Substitution series in a minibinder against a Rothia nucleotidyltransferase domain

The target is a nucleotidyltransferase domain from Rothia.

Target sequence: MSGVAGIQRMYALPHEERVLKILRAYGATRARLFGSAARNELTPTSDIDILVEFGNDSGYQAFCKSVDAAVELEQALHRPVDLALSIDPRMWQYIEPDLIELPL

Starting binder sequence: MSEENKKIVREFIEKILKTPDKELLKIAKEFVEENKGRLSVEMVIFFLKELAATVGNPLENFYLNIVFKYMRKKLWELKQ

Predicted starting complex, target first:
Amino acid sequence: MSGVAGIQRMYALPHEERVLKILRAYGATRARLFGSAARNELTPTSDIDILVEFGNDSGYQAFCKSVDAAVELEQALHRPVDLALSIDPRMWQYIEPDLIELPL
Amino acid sequence: MSEENKKIVREFIEKILKTPDKELLKIAKEFVEENKGRLSVEMVIFFLKELAATVGNPLENFYLNIVFKYMRKKLWELKQ
Repeated sequence: MSGVAGIQRMYALPHEERVLKILRAYGATRARLFGSAARNELTPTSDIDILVEFGNDSGYQAFCKSVDAAVELEQALHRPVDLALSIDPRMWQYIEPDLIELPL
Repeated sequence: MSEENKKIVREFIEKILKTPDKELLKIAKEFVEENKGRLSVEMVIFFLKELAATVGNPLENFYLNIVFKYMRKKLWELKQ
């Protein structure tokens, strides 16, 4: 639930500007943080979870970009990165309240 | 990436297509164990992209999504 526009959101995304630069380079048009980073509960071993969109790319093109971008992000962050293109509807109720829009 | 390794990946994808959904994670674990000394970052990336080329968006299938996430975790482990 992202209910309050204009209020500073407390979240933990290490090296955020570099993450955004990489995502922009792959053509991401939207990125939303979720999981432990969005809840400001990141540990040294936590995955970074990002729901990403690649504009009008086909499903295959978006999928390939997500694989390549995740590899580059993992190199930059030295931790696992999960770039999701969609959220399993059975998990949506648990994830939606955590979503935080990243400033692409 | 060798043609032998590409063939191994393509055979695994064919096995995925013939295997009941509930068994897919099991055969993915077996594939990783059977190829433990051979599996590389390049080979896993090839698998992920070749799977998508074969089935479209694997993330829309619950069980393929589980396999996909398992193999991405293995990709991370190989980079360490």

All structures and changes in binding described here are computed predictions, and none has been checked by measurement.

1. L48E/A52V/A53P gives a much worse predicted binder than the starting design, which remains the running best. Originally, binder helix 3 sets L48 against target V67, A52 against target Y60 and F63, and A53 against target Y60. The variant cannot be placed reliably on the target. A charge at a nonpolar contact, a branched side chain in a tight space and a helix-breaking proline could each contribute.

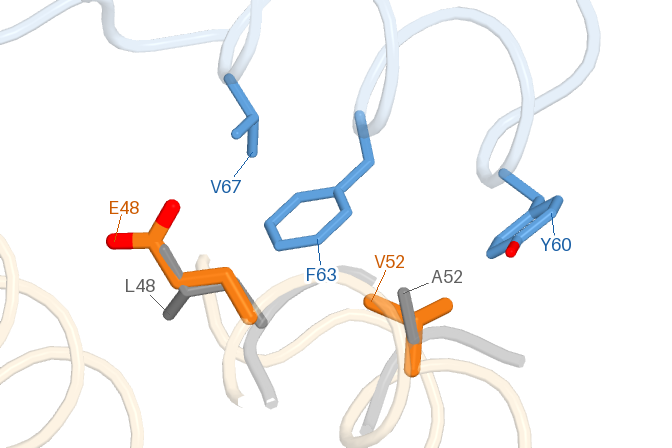
A52V and L48E with target Y60, F63 and V67; close-ups show the old side chain in gray, the new one in orange and target residues in blue. Throughout, dashed lines are the polar contacts of just the one model drawn; only those that persist from model to model count as bonds in the text.

2. Predicted binding strength for the K79Q variant is far higher than for the running best, and the substitution is carried forward. On binder helix 4, K79 forms a salt bridge with target E74 and a hydrogen bond to the backbone of target V71. Glutamine instead hydrogen-bonds to target E74, and binder L75 settles against target V71. Binder F62 loses its packing on target R90, and binder K73 its salt bridge to target D47. An uncharged side chain may let this end of the helix sit better, outweighing those losses.

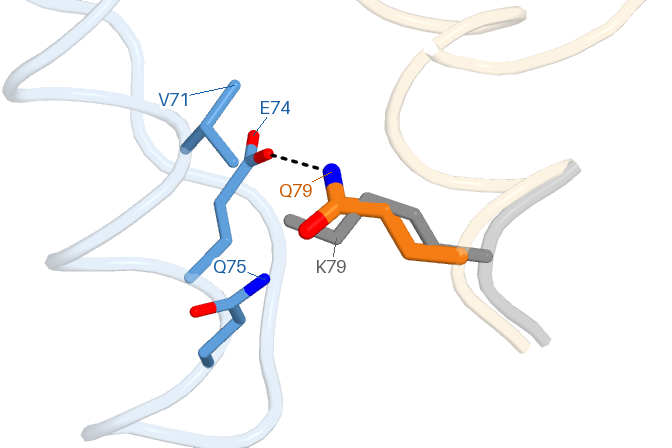
K79Q with target V71, E74 and Q75.

3. If the binder acquires A53I, the complex is expected to be much less stable, so alanine stays. Both side chains rest against target Y60, and the contacts alone do not explain the drop. Bulky, β-branched isoleucine may fit poorly between the helix and the aromatic ring.

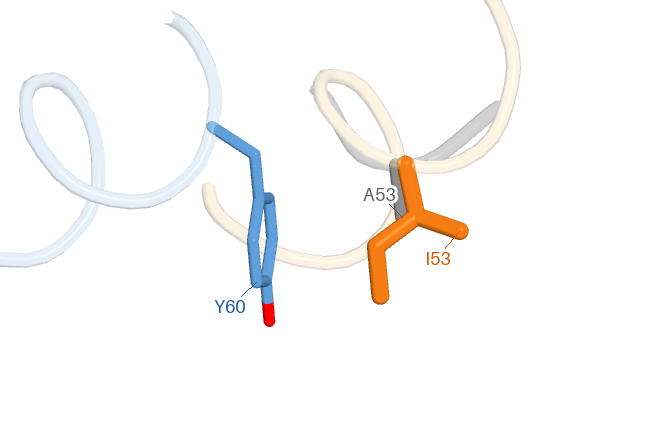
A53I with target Y60.

4. In the presence of K49L/F62G, modelled binding appears greatly diminished, and the pair is dropped. In the running best, binder K49 lies along target C64 and pairs with target D68, while binder F62 only grazes target D88 and R90. No dependable binding arrangement emerges for the variant. Leucine cannot form the salt bridge and glycine may loosen helix 4, but their effects are not separated.

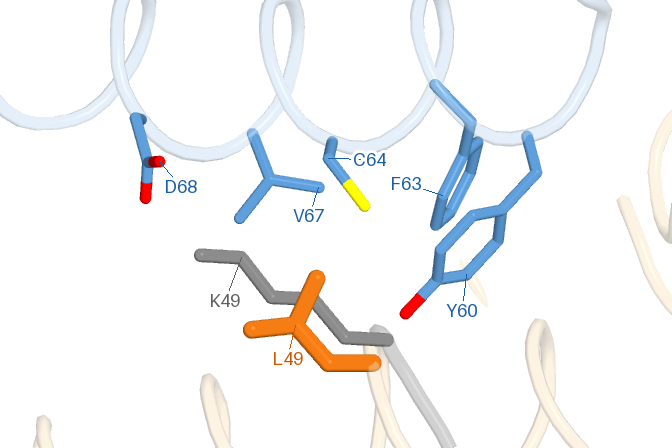
K49L with target Y60, F63, C64, V67 and D68.

5. A52G/F68N/R72K yields a worse predicted binder and is not kept. Without its methyl group, binder position 52 scarcely reaches target Y60 and F63. Asparagine at binder position 68 still meets target F63, and position 72 trades marginal contact with target A70 and V81 for marginal contact with target D82 and L83. Thinner packing at position 52 is a plausible cause, though it is not tested alone.

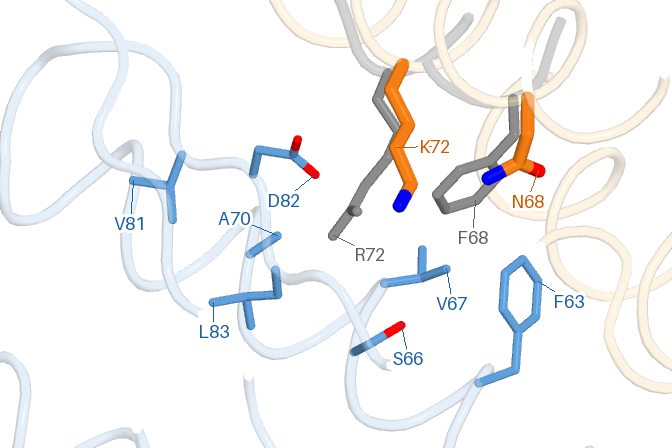
R72K and F68N with target F63, S66, V67, A70, V81, D82 and L83.

6. Computed binding strength for the I45L/K73I variant is far lower than for the running best, which stands. Before the change, binder I45 packs against target V67, and binder K73 has no lasting partner on the target. The variant has no trustworthy docked structure. Leucine's different branching or a new hydrophobic residue on helix 4 could be responsible, but the contacts do not distinguish them.

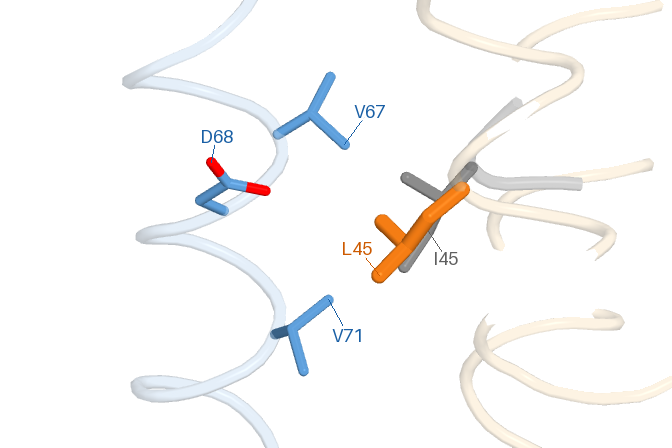
I45L with target V67, D68 and V71.

7. Assuming the binder acquires K69M, the complex is predicted to be about as stable as before, and lysine is retained. Methionine gives up the salt bridge to target D82 and finds no steady replacement. Binder I45 gains contact with target V71, while binder L59 loses target L85. The salt bridge therefore seems dispensable, as solvent-exposed ion pairs often are.

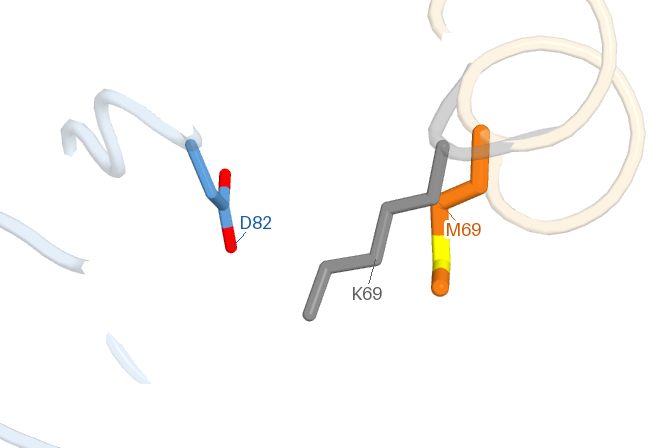
K69M with target D82.

8. With I45V/K74V present, predicted binding appears enhanced, and this variant becomes the running best. Valine at binder position 45 keeps both the β-branched shape and the contact with target V67. Binder position 74 has no persistent target contact as either residue. Binder L48 and L59 lose their packing on target F63 and L85, respectively, so the contacts do not account for the gain.

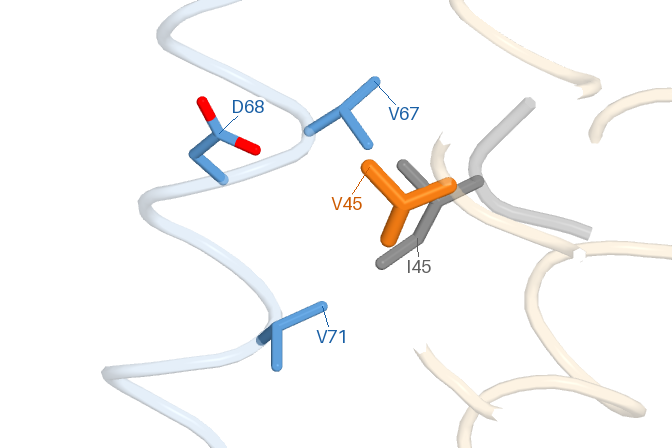
I45V with target V67, D68 and V71.

9. V45I/L59Q/F68T makes a better predicted binder, and all three substitutions are carried forward. Position 45 returns to isoleucine, still against target V67. In the binder loop, L59 touches only target F63, whereas Q59 also packs against target L85 and hydrogen-bonds to the backbone of target L83 and L85. The smaller T68 keeps the contact that binder F68 makes with target F63. Binder L48 regains target F63 and binder N57 reaches target G59, while binder L75 leaves target V71. An amide can satisfy backbone groups that leucine cannot, which may explain the gain, although no substitution is isolated.

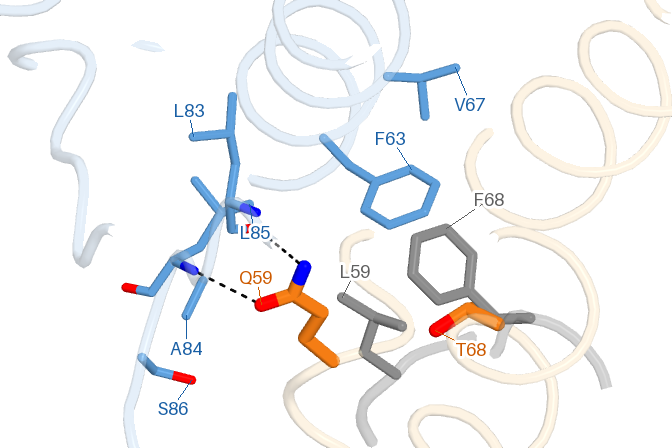
L59Q and F68T with target F63, V67, L83, A84, L85 and S86.

10. Modelled binding strength for the A52Q variant is lower than for the running best, so alanine is kept. Glutamine still meets target Y60 and F63, but the binder shifts. Its I45 and L75 gain target V71, while in its loop N57 loses target G59, and P58 and Q59 lose target F63. The longer side chain probably pushes the loop away from the aromatic patch.

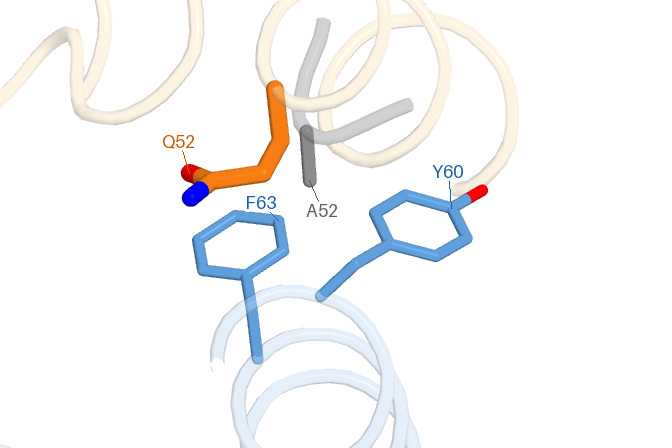
A52Q with target Y60 and F63.

11. If the binder takes on L48A/R72Y, the complex is expected to be less stable, and neither substitution is retained. Binder A48 still touches target F63 and V67, though with less nonpolar surface than leucine. Binder R72 by now forms a salt bridge with target E74 and a hydrogen bond to the backbone of target V81. Tyrosine exchanges these for a hydrogen bond to target S66 and packing on target V67. Either change may be costly, despite new contacts from binder I45 and L75 to target V71.

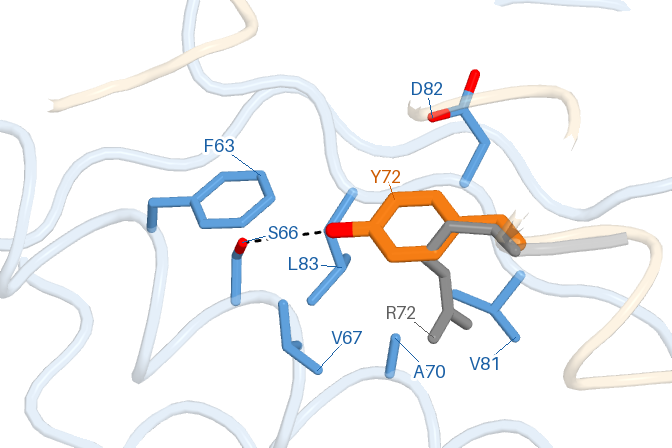
R72Y with target F63, S66, V67, A70, V81, D82 and L83.

12. In the presence of F62L/K69R, computed binding appears essentially unaffected, and the running best is unchanged. Arginine preserves the salt bridge from binder position 69 to target D82. Binder F62 packs against target R90, which leucine only brushes, suggesting that this contact contributes little.

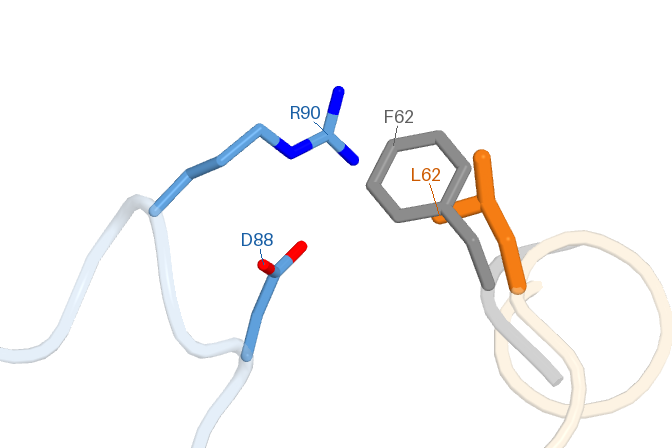
F62L with target D88 and R90.

13. N57T/F62K/W76E produces a far worse predicted binder and is discarded. In the running best, binder N57 touches target G59, binder F62 meets target R90, and binder W76 spreads across target E74, H78, R79 and P80. The variant has no well-defined position on the target. Glutamate removes the broad indole surface and may repel target E74, while lysine may repel target R90. The individual costs remain unresolved.

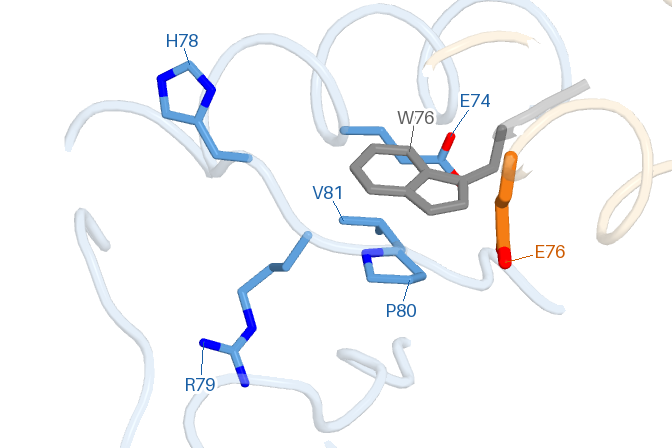
W76E with target E74, H78, R79, P80 and V81.

14. Predicted binding strength for the A52I variant falls far below that of the running best, and alanine again stays. Isoleucine keeps contact with target Y60 and F63, but binder L48 and Q59 lose target F63, and binder N57 loses target G59. As with glutamine, extra bulk here seems to hold neighbouring residues off the target, even when that bulk is hydrophobic.

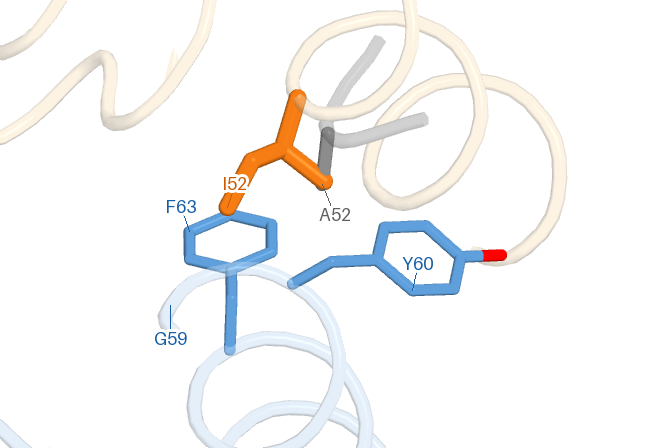
A52I with target G59, Y60 and F63.

15. With R72Q/Q79M in the binder, the complex is expected to be about as stable as before, and the pair is not adopted. Binder Q72 loses arginine's bonds to target E74 and V81 and only skims target V67. Binder M79 replaces the hydrogen bond to target E74 with packing on target V71 and Q75. Either these polar contacts matter little, or the new packing offsets their loss.

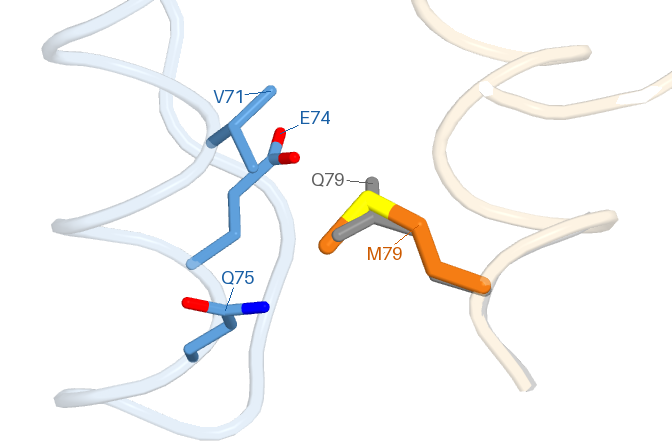
Q79M with target V71, E74 and Q75.

16. In the presence of Q59F/W76Y, modelled binding appears diminished, so the running best holds. Binder F59 keeps the packing on target F63 and L85 but cannot make glutamine's backbone hydrogen bonds. Binder Y76 still covers target E74, R79 and P80, and trades packing on target H78 for hydrogen bonds to the backbone of target H78 and R79. Binder L75 gains target V71. The lost bonds at position 59, the smaller ring at position 76, or both may underlie the decline.

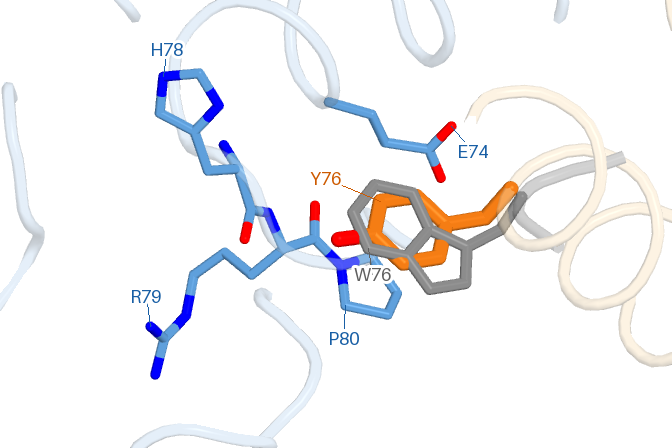
W76Y with target E74, H78, R79 and P80.

17. K49L/T68S gives a much worse predicted binder, with no reliable model of the complex, and is set aside. Leucine removes the charge that pairs binder K49 with target D68, and serine trims a side chain that touches target F63. Both variants containing K49L fare very poorly, which points to a role for the lysine, although each carries a second substitution.

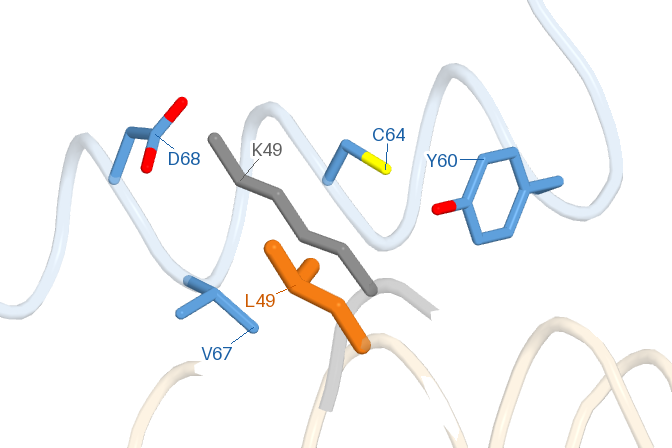
K49L with target Y60, C64, V67 and D68.

18. Computed binding strength for the A53R/R72E variant is far lower than for the running best, and it is not kept. Binder R53 still meets target Y60, but binder E72 loses the bonds to target E74 and V81 and brings a like charge near target D82. The binder moves, separating its I45 from target V67, its N57 from target G59 and its Q59 from the backbone of target L83. Crowding at position 53, as suspected for A53I, and charge repulsion may both contribute.

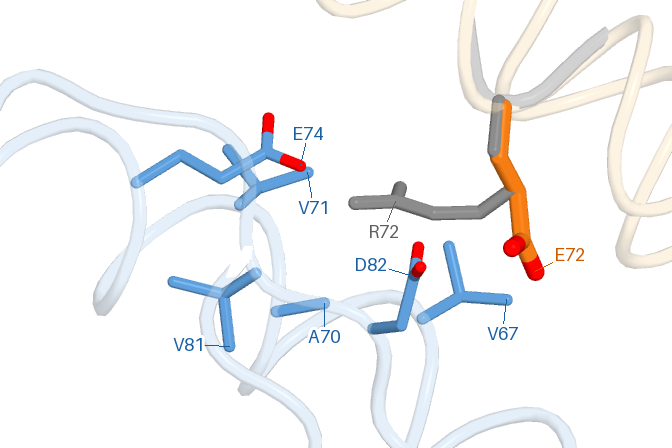
R72E with target V67, A70, V71, E74, V81 and D82.

19. Assuming the binder acquires F62M/R72M, the predicted stability of the complex stays about the same, and the running best is retained. Binder M62 reduces the packing on target R90 to light contact with target D88 and R90. Binder M72 gives up arginine's polar bonds and only grazes target V67, A70 and E74, while binder L75 gains target V71. Together with variants 12 and 15, this suggests that neither original side chain is essential.

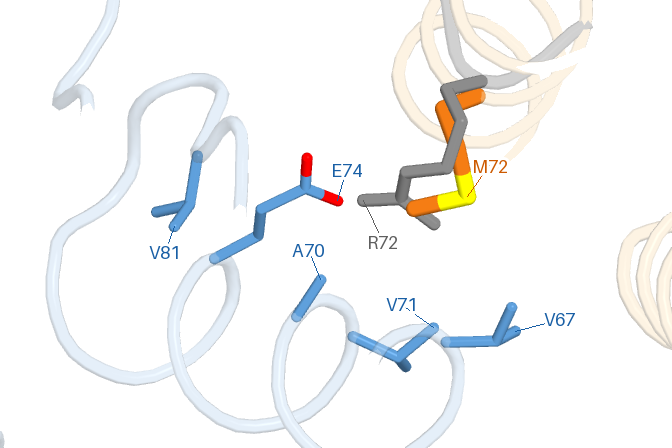
R72M with target V67, A70, V71, E74 and V81.

The best design overall is variant 9, which differs from the start by L59Q/F68T/K74V/K79Q. It is predicted to bind far better than the starting design, and its interface is modelled with confidence.

Final binder sequence: MSEENKKIVREFIEKILKTPDKELLKIAKEFVEENKGRLSVEMVIFFLKELAATVGNPQENFYLNIVTKYMRKVLWELQQ

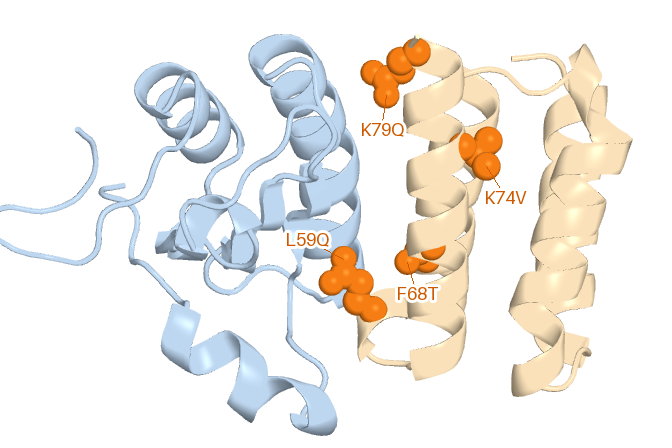
The final complex, with the target in pale blue, the binder in pale orange and side chains that differ from the start as orange spheres.

The predictions favor a binder whose helix 3 lies close against target Y60, F63 and V67. Alanine is preferred at binder positions 52 and 53, supported by nonpolar I45 and L48 and by a positive K49 opposite target D68. In the binder loop, the favored Q59 reaches the backbone of target L83 and L85. On helix 4, the favored design has a compact T68 against target F63, a broad aromatic W76 over target H78 to P80, and neutral glutamine rather than lysine at position 79, near target E74. Of these preferences, only those at positions 52, 53 and 79 rest on single substitutions.

Binder positions 62, 69 and 72 appear more tolerant, since each can lose its contacts in some variant with little predicted change. The predictions most clearly disfavor bulk at binder positions 52 and 53. Combined substitutions also argue against removing the charge at position 49, placing acidic residues at positions 48, 72 or 76, pairing I45L with K73I, and introducing glycine or proline into the interface helices.